# Design review: a nanobody against a SnoaL-like protein

The target is a SnoaL-like domain-containing protein from Thioalkalivibrio. Its site spans a largely nonpolar loop, a mostly polar helix, and neighbouring loops and strands.

Target sequence: MNQDNHAREIALQWIDAVERTARALDHPAHMDLVSKRVRVLGIPGFEAIGYDDWFRQCEHEFKDGVLKDVSYTGLRMRAATDRQIMFQTVERVEANDGTVIRRGLEVVLDKEPDGQWRVLQQRIMPDHEAMHYGLLDAGSSS

Starting nanobody: EVQLVESGGGVVQPGGSLRLSCVASRISASLNFMAWYRQTPGNQRDWLATILYYEPSRYADSVKGRFTVSRDNAKNTVYLQMNSLRPEDTALYYCRDFFRDYWGQGTLVTVSS

Predicted starting complex, target first:
């Protein structure tokens, strides 16, 4: 019970830091929230995208004027231990061309030796899965 | 709204080659993770290839070794080089910006003798 409240607060703090660093276009600070061992899942053809490719992806989004805003809603805790926290959320990304995309994410945070919680795994959910879990409504896809 | 525009489709004999292009309709829209798909009548779109912004790429088994995806970020353009074409490659070909879910209108490739 206290573990669940603590895990939820950690997840919210990580989300807040992601939103702040993305809105500030602060790529180094944003990447400090990401494990060097990160696995980004859900990209067609790739079993996982690792830290170096994700670093470059985020750098592009921050510097090339692509990203306008990022926000997260619908936080759902799935599992927690002293070292790892899994949750689901809805990511809303607004691009500078006016496009707004919402998608379900499944996130695993890992507590690293320096005491910081960093994302170890981020899975981009197919829309039908996110709708099945109730994260997205049928009218939420763009 | 940004539109993706595919081009380069046409009629070609088996064993021939074509190069498809995909460009964003607005200069301010940068392409990101891009994918190619194809579709035959009455079927779902089949994934063919994905290219990341800095060019790592992956291919479906059915096209591996025959198709090559590439990109020119300065021109905001993604290409699909199709070699050793077969009649079963006849389809409408689409590009997609994965993170923004932009799709093009498609370009038709017909492979026939």
């Amino acid at each position: 019970m206290n573990q669940d409240n603590h895990a939820r607060e950690i997840a919210l703090q990580w989300i807040d830091a992601v939103e702040r660093t993305a809105r500030a276009l602060d790529h180094p600070a944003h990447m400090d929230l990401v494990s060097k061992r990160v696995r980004v899942l859900g990209i067609p053809g790739f079993e996982a995208i690792g830290y170096d490719d994700w670093f470059r992806q985020c750098e592009h989004e921050f510097k090339d004027g692509v990203l306008k805003d990022v926000s997260y809603t619908g936080l759902r805790m799935r599992a927690a231990t002293d070292r790892q926290i899994m949750f689901q959320t809805v990511e809303r990304v607004e691009a500078n061309d006016g496009t707004v995309i919402r998608r379900g994410l499944e996130v695993v945070l890992d507590k690293e030796p320096d005491g910081q919680w960093r994302v170890l795994q981020q899975r981009i959910m197919p829309d039908h899965e996110a709708m099945h879990y109730g994260l997205l409504d049928a009218g939420s896809s763009s | 709204e940004v539109q993706l525009v595919e081009s380069g489709g046409g009629v070609v004999q088996p064993g021939g080659s074509l190069r498809l292009s995909c460009v964003a309709s607005r200069i301010s829209a940068s392409l990101n993770f891009m994918a190619w798909y194809r579709q035959t009548p009455g079927n779902q779109r089949d994934w063919l290839a994905t290219i990341l912004y800095y060019e790592p790429s992956r291919y479906a088994d059915s096209v591996k070794g025959r198709f090559t995806v590439s990109r020119d970020n300065a021109k905001n353009t993604v290409y699909l080089q199709m070699n050793s074409l077969r009649p079963e490659d006849t389809a409408l070909y689409y590009c997609r910006d994965f993170f923004r879910d932009y799709w093009g209108q498609g370009t038709l490739v017909t492979v026939s003798s």

All structures and outcomes here come from computation, not experiment. Numbering is sequential along each chain and follows no antibody scheme. Each design is compared with the template, the best design so far, and edits carry forward only where stated.

## The three binding loops

Applied to the template, tyrosine 53 to phenylalanine in CDR2 is predicted to be binding-neutral. Either ring rests against target His60, which suggests the hydroxyl is dispensable.

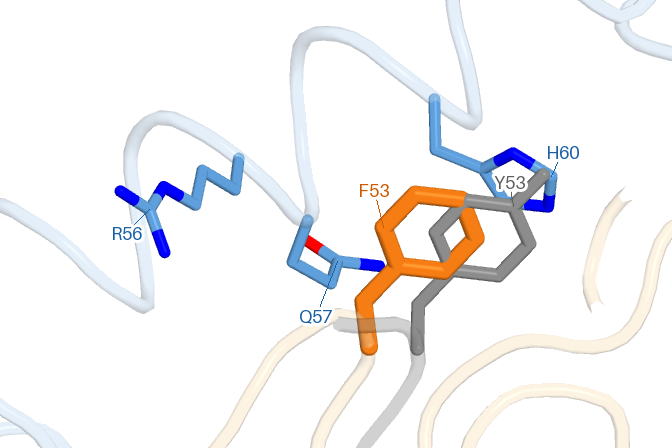
Tyrosine 53 to phenylalanine, with the old side chain gray, the new one orange, and target Arg56, Gln57 and His60 blue. Dashes in these pictures mark polar contacts in a single prediction; the description keeps to bonds found in a majority of the models.

If phenylalanine 33 to proline and arginine 100 to tryptophan are made together, the binder is expected to bind worse. Binder Trp100 settles against target Val93, Ala95, Thr99 and Ile101, but proline hardly reaches target Ile43 and Gln57, which the phenyl ring covers. CDR1 also loses hydrogen bonds to target Glu61 and Asp64.

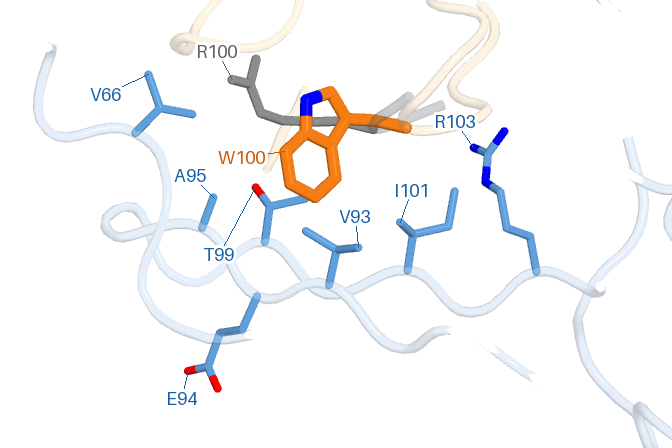
Arginine 100 to tryptophan, near target Val93, Ala95, Thr99 and Ile101.

The predicted effect of phenylalanine 33 to histidine with threonine 50 to asparagine is a large drop in target engagement. No reliable bound arrangement emerges, so contacts cannot explain the loss or assign it to either edit.

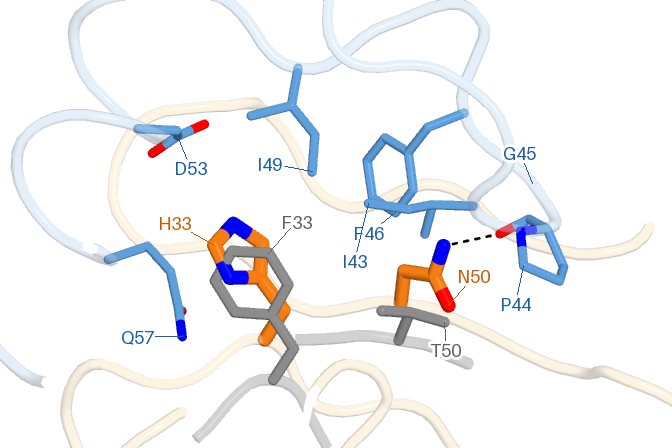
Phenylalanine 33 to histidine and threonine 50 to asparagine, near target Ile43, Pro44, Phe46 and Gln57.

Combining tyrosine 54 to phenylalanine, proline 56 to valine and tyrosine 102 to leucine is neutral for modelled binding. Binder Phe54 extends its contact from target Arg56 to Asp53 and Gln57, and valine stays against target Phe46. Leucine gives up the hydrogen bond to target Thr99, so gains and losses may cancel.

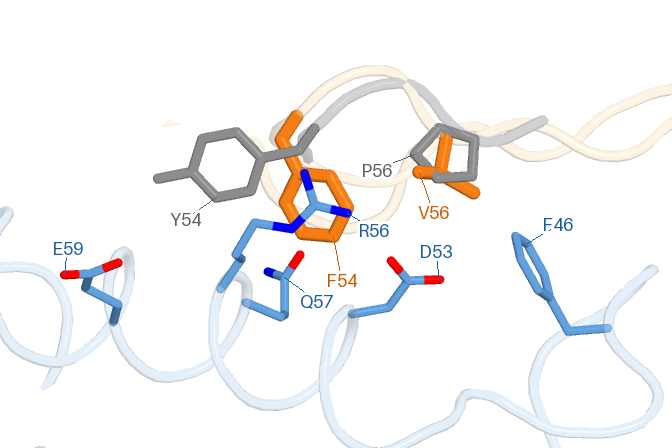
Tyrosine 54 to phenylalanine and proline 56 to valine, near target Phe46, Asp53, Arg56 and Gln57.

The model suggests that arginine 100 to histidine leaves affinity lower than before. Arginine only brushes the target, whereas histidine lies against target Ile101. The cost may be indirect, as hydrogen bonds disappear between binder Ser30 and target Asp64, and between the binder's Phe99 backbone and target Arg103.

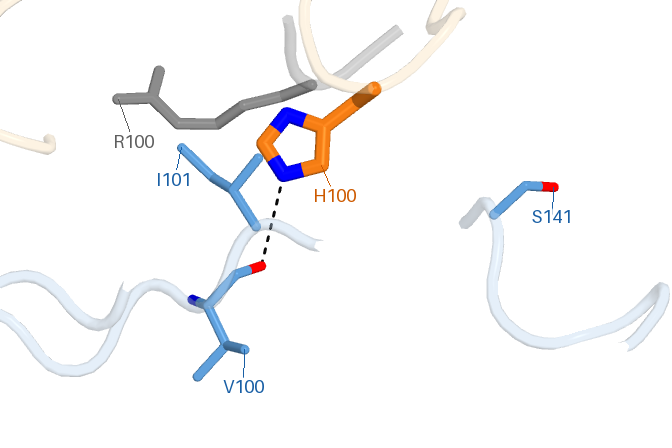
Arginine 100 to histidine, near target Val100 and Ile101, with the old binder overlaid on the new pose.

Predicted binding with tyrosine 53 to arginine and arginine 58 to lysine holds. Lysine covers target Gly45 and Phe46 as arginine does, while binder position 53 leaves target His60. Binder Glu55 gains contact with target Phe46 but nears the like-charged Asp53, and CDR1 loses hydrogen bonds, so the contacts do not readily explain the tie.

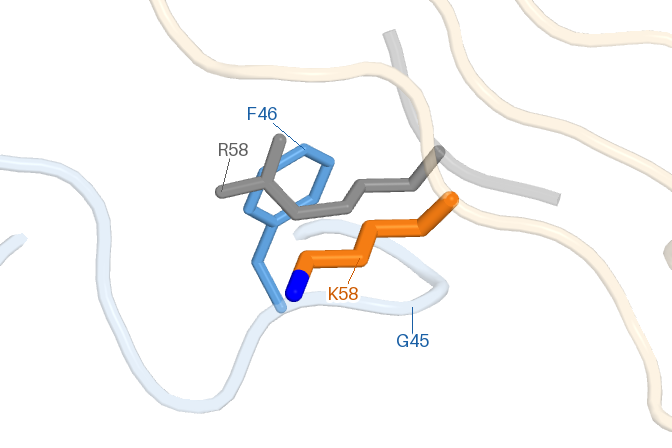
Arginine 58 to lysine, near target Gly45 and Phe46.

Applied together, asparagine 32 to tyrosine and phenylalanine 99 to isoleucine are predicted to disfavor binding. Binder position 32 trades hydrogen bonding with target Gln57 and Glu61 for Asp64. Isoleucine only grazes the target, giving up the ring's fit against target Ile43, Trp54 and Ile124 and the backbone bond to target Arg103.

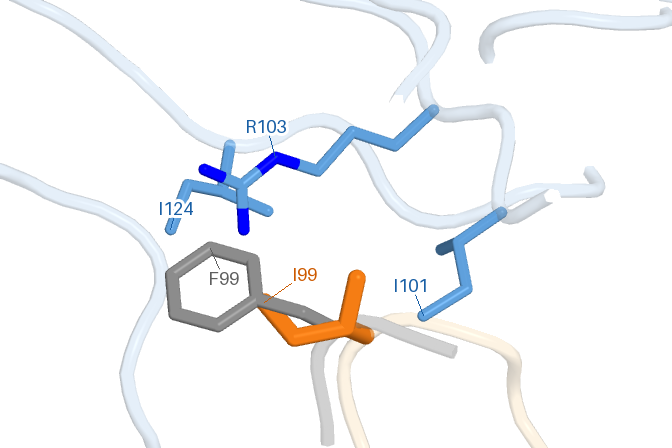
Phenylalanine 99 to isoleucine, near target Ile101, Arg103 and Ile124, with the old binder overlaid on the new pose.

If proline 56 to asparagine is made, the binder is expected to bind better. Asparagine keeps the contact with target Phe46 and adds a hydrogen bond to target Asp53, which proline cannot donate and which plausibly explains the gain. This design becomes the template.

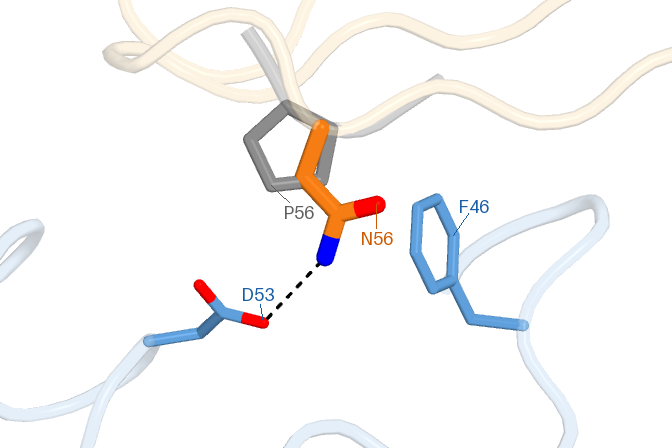
Proline 56 to asparagine, near target Phe46 and Asp53.

## The target's loops and helix face

The computed effect of alanine 29 to valine is reduced target engagement. Alanine sits at the fringe, by target Asp97, while valine reaches target Val66. That added nonpolar contact does not explain the decline.

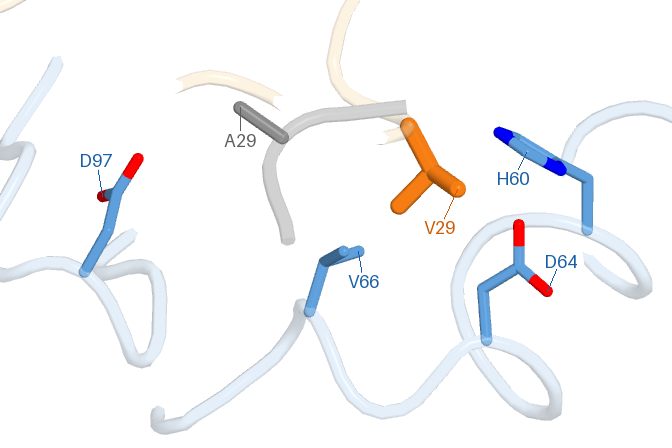
Alanine 29 to valine, near target Val66 and Asp97.

The threonine 50 to valine edit hurts predicted binding severely. Valine has a similar shape and still meets target Phe46, but lacks the hydroxyl that bonds to the backbone of target Pro44. That bond probably helps position the whole binder, since binder Asn32 also loses its bond to target Glu61, and binder Phe98 its hold on target Arg103 and Ile124.

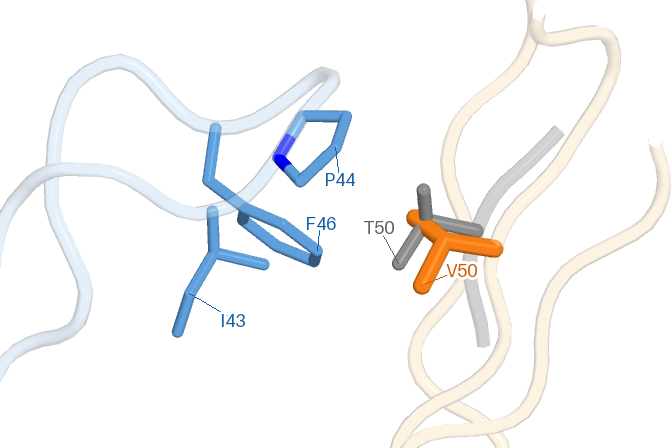
Threonine 50 to valine, near target Ile43, Pro44 and Phe46.

The model suggests that phenylalanine 33 to tryptophan lowers affinity. The indole keeps target Ile43 and Gln57, hydrogen-bonds to the latter, and reaches target Ile49 and Trp54. Binder Phe99 meanwhile loses target Trp54, so the larger ring may be competing with its neighbour for space.

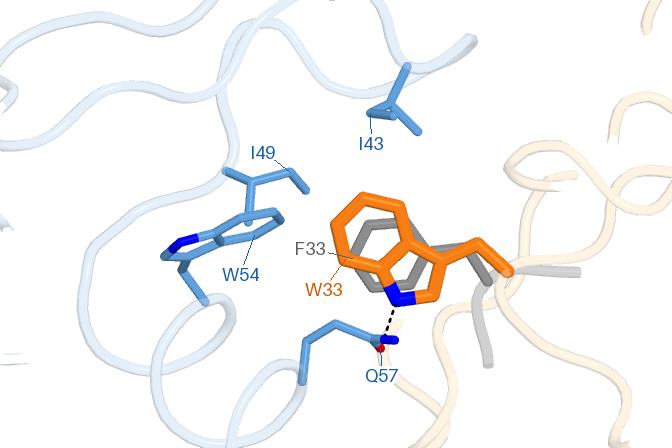
Phenylalanine 33 to tryptophan, near target Ile43, Ile49, Trp54 and Gln57.

Modelled binding with tyrosine 54 to tryptophan, asparagine 56 to methionine and arginine 58 to valine worsens. Tryptophan spreads along the target helix and valine retains target Gly45 and Phe46, but methionine forfeits the hydrogen bond to target Asp53. The binder also shifts position, and its Leu52 leaves target Ile49 and Asp53. No single edit can be blamed.

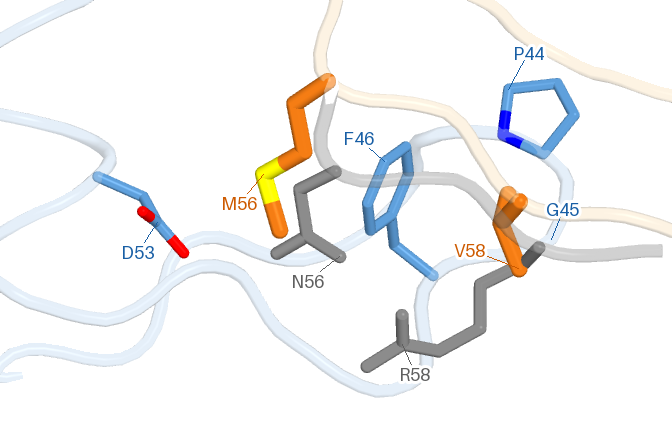
Arginine 58 to valine and asparagine 56 to methionine, near target Gly45, Phe46 and Asp53.

Applied to the template, methionine 34 to isoleucine, asparagine 56 to threonine and phenylalanine 99 to leucine are predicted to disfavor binding. Binder position 34 has no stable target contact either way. Threonine loses the bond to target Asp53, and leucine exchanges target Ile43, Trp54 and Ile124 for Gln57.

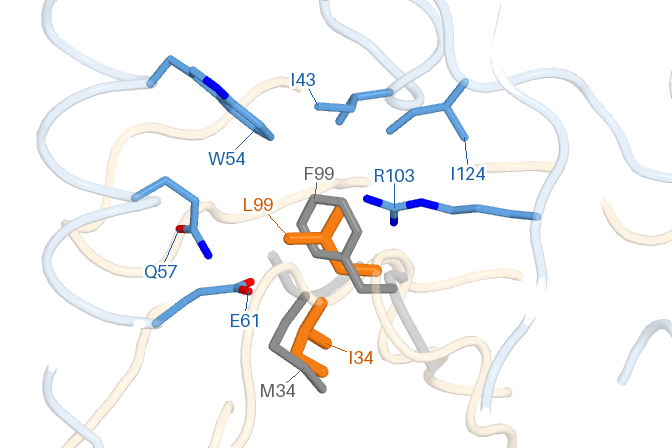
Phenylalanine 99 to leucine and methionine 34 to isoleucine, with target Ile43, Trp54, Gln57 and Ile124.

If serine 30 to threonine, asparagine 32 to glycine and tyrosine 54 to aspartate are made, the binder is expected to bind better. Serine hardly meets the target in this template, whereas threonine hydrogen-bonds to target His60 and Asp64. Glycine replaces side-chain bonds to target Gln57 and Glu61 with a backbone bond to target His60, perhaps by letting CDR1 sit closer. Aspartate forms a salt bridge with target Arg56, though close to the like-charged target Asp53.

Binder Asn56 loses its bond to target Asp53 in the process. The edits cannot be credited separately, and all three enter the template.

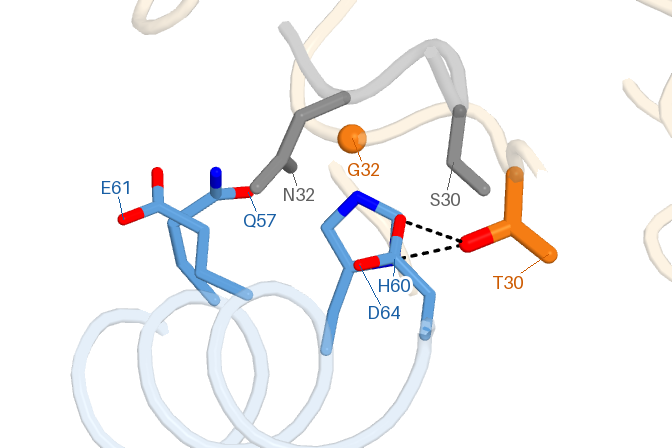
Serine 30 to threonine and asparagine 32 to glycine, near target Gln57, His60, Glu61 and Asp64.

## The patch around target Ile43 and Trp54

With phenylalanine 33 to isoleucine, computed target engagement is comparable to the template's. Isoleucine keeps target Gln57 and swaps target Ile49 and Asp53 for Ile43. Binder Leu52 regains target Ile49, possibly offsetting hydrogen bonds lost by binder Thr30 and Gly32.

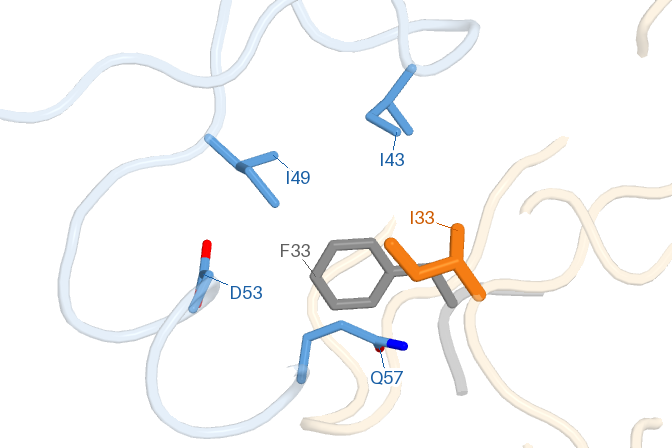
Phenylalanine 33 to isoleucine, near target Ile43, Ile49, Asp53 and Gln57.

The phenylalanine 99 to leucine edit, made alone, is neutral for predicted binding. Leucine loses target Ile43 and Ile124 but keeps Trp54, Gln57 and the backbone bond to target Arg103. An aromatic ring appears unnecessary here.

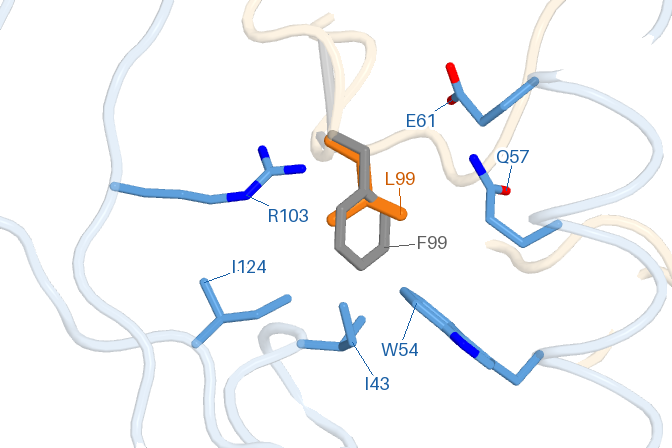
Phenylalanine 99 to leucine, near target Trp54, Gln57, Arg103 and Ile124.

The model suggests that arginine 58 to lysine with phenylalanine 99 to valine leaves affinity far lower. Lysine preserves the contacts with target Gly45 and Phe46, while valine loses target Ile43, Trp54 and Ile124. Valine's short reach is the likelier cause, although neither edit is tested alone.

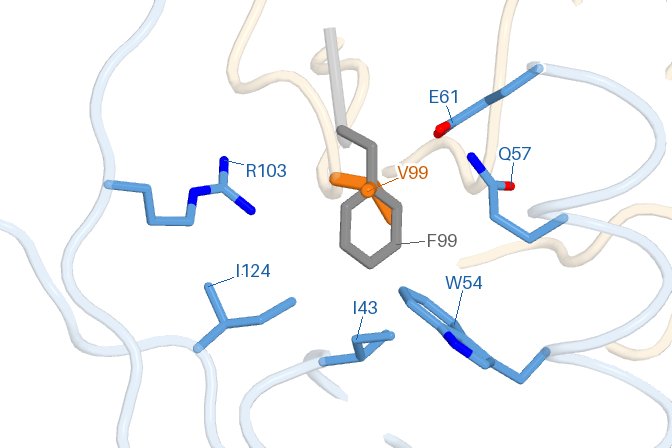
Phenylalanine 99 to valine, near target Ile43, Trp54, Gln57 and Ile124.

Predicted binding with phenylalanine 33 to isoleucine and phenylalanine 99 to methionine improves. Methionine retains target Trp54, Gln57, Ile124 and the backbone bond to target Arg103, while isoleucine takes over target Ile43. Since the isoleucine edit is neutral alone, the gain probably comes from the long, flexible methionine or from the pairing. Both edits are kept.

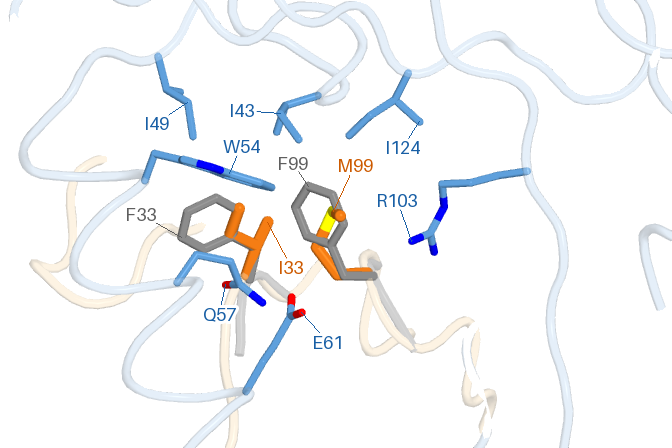
Phenylalanine 99 to methionine and phenylalanine 33 to isoleucine, near target Ile43, Trp54, Gln57 and Ile124.

## The whole interface

That last design is the best overall, with predicted binding far better than the starting nanobody's and a confidently modelled interface. Its new residues are Thr30, Gly32, Ile33, Asp54, Asn56 and Met99.

Final nanobody: EVQLVESGGGVVQPGGSLRLSCVASRISATLGIMAWYRQTPGNQRDWLATILYDENSRYADSVKGRFTVSRDNAKNTVYLQMNSLRPEDTALYYCRDFMRDYWGQGTLVTVSS

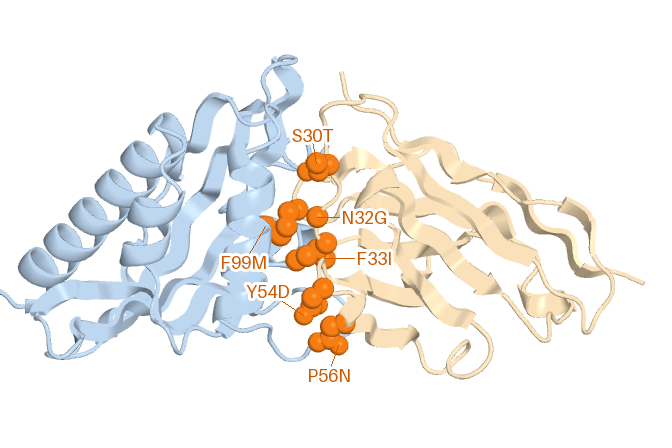
The final complex, with the target pale blue, the binder pale orange and side chains that differ from the start as orange spheres.

At the target's loop from Gly42 to Phe46, the predictions favor binder Thr50, with its hydroxyl bonded to the target backbone and binder Trp47, Leu52, Arg58 and Phe98 covering the surrounding surface. Asparagine is preferred at binder position 56, although its hydrogen bond does not persist. For the patch formed by target Ile43, Trp54 and Ile124, they favor a moderately sized hydrophobic residue at binder position 33 and one at 99 long enough to reach target Trp54, with isoleucine and methionine the best pair tried.

Near target His60 and Asp64, the predictions favor hydrogen bonds from binder Thr30 and the Gly32 backbone. These are tested only alongside binder Asp54, whose salt bridge is absent from the final model. Binder Arg100 is worth keeping, and ends up in a salt bridge with target Asp64.

On the binder, the predictions argue against removing the hydroxyl at 50, and against valine at 29, tryptophan at 33 and histidine at 100. Evidence from combined edits also casts doubt on proline or histidine at 33 and beta-branched residues at 99. Added contact is a poor guide on this target, especially when it displaces a neighbour's interactions.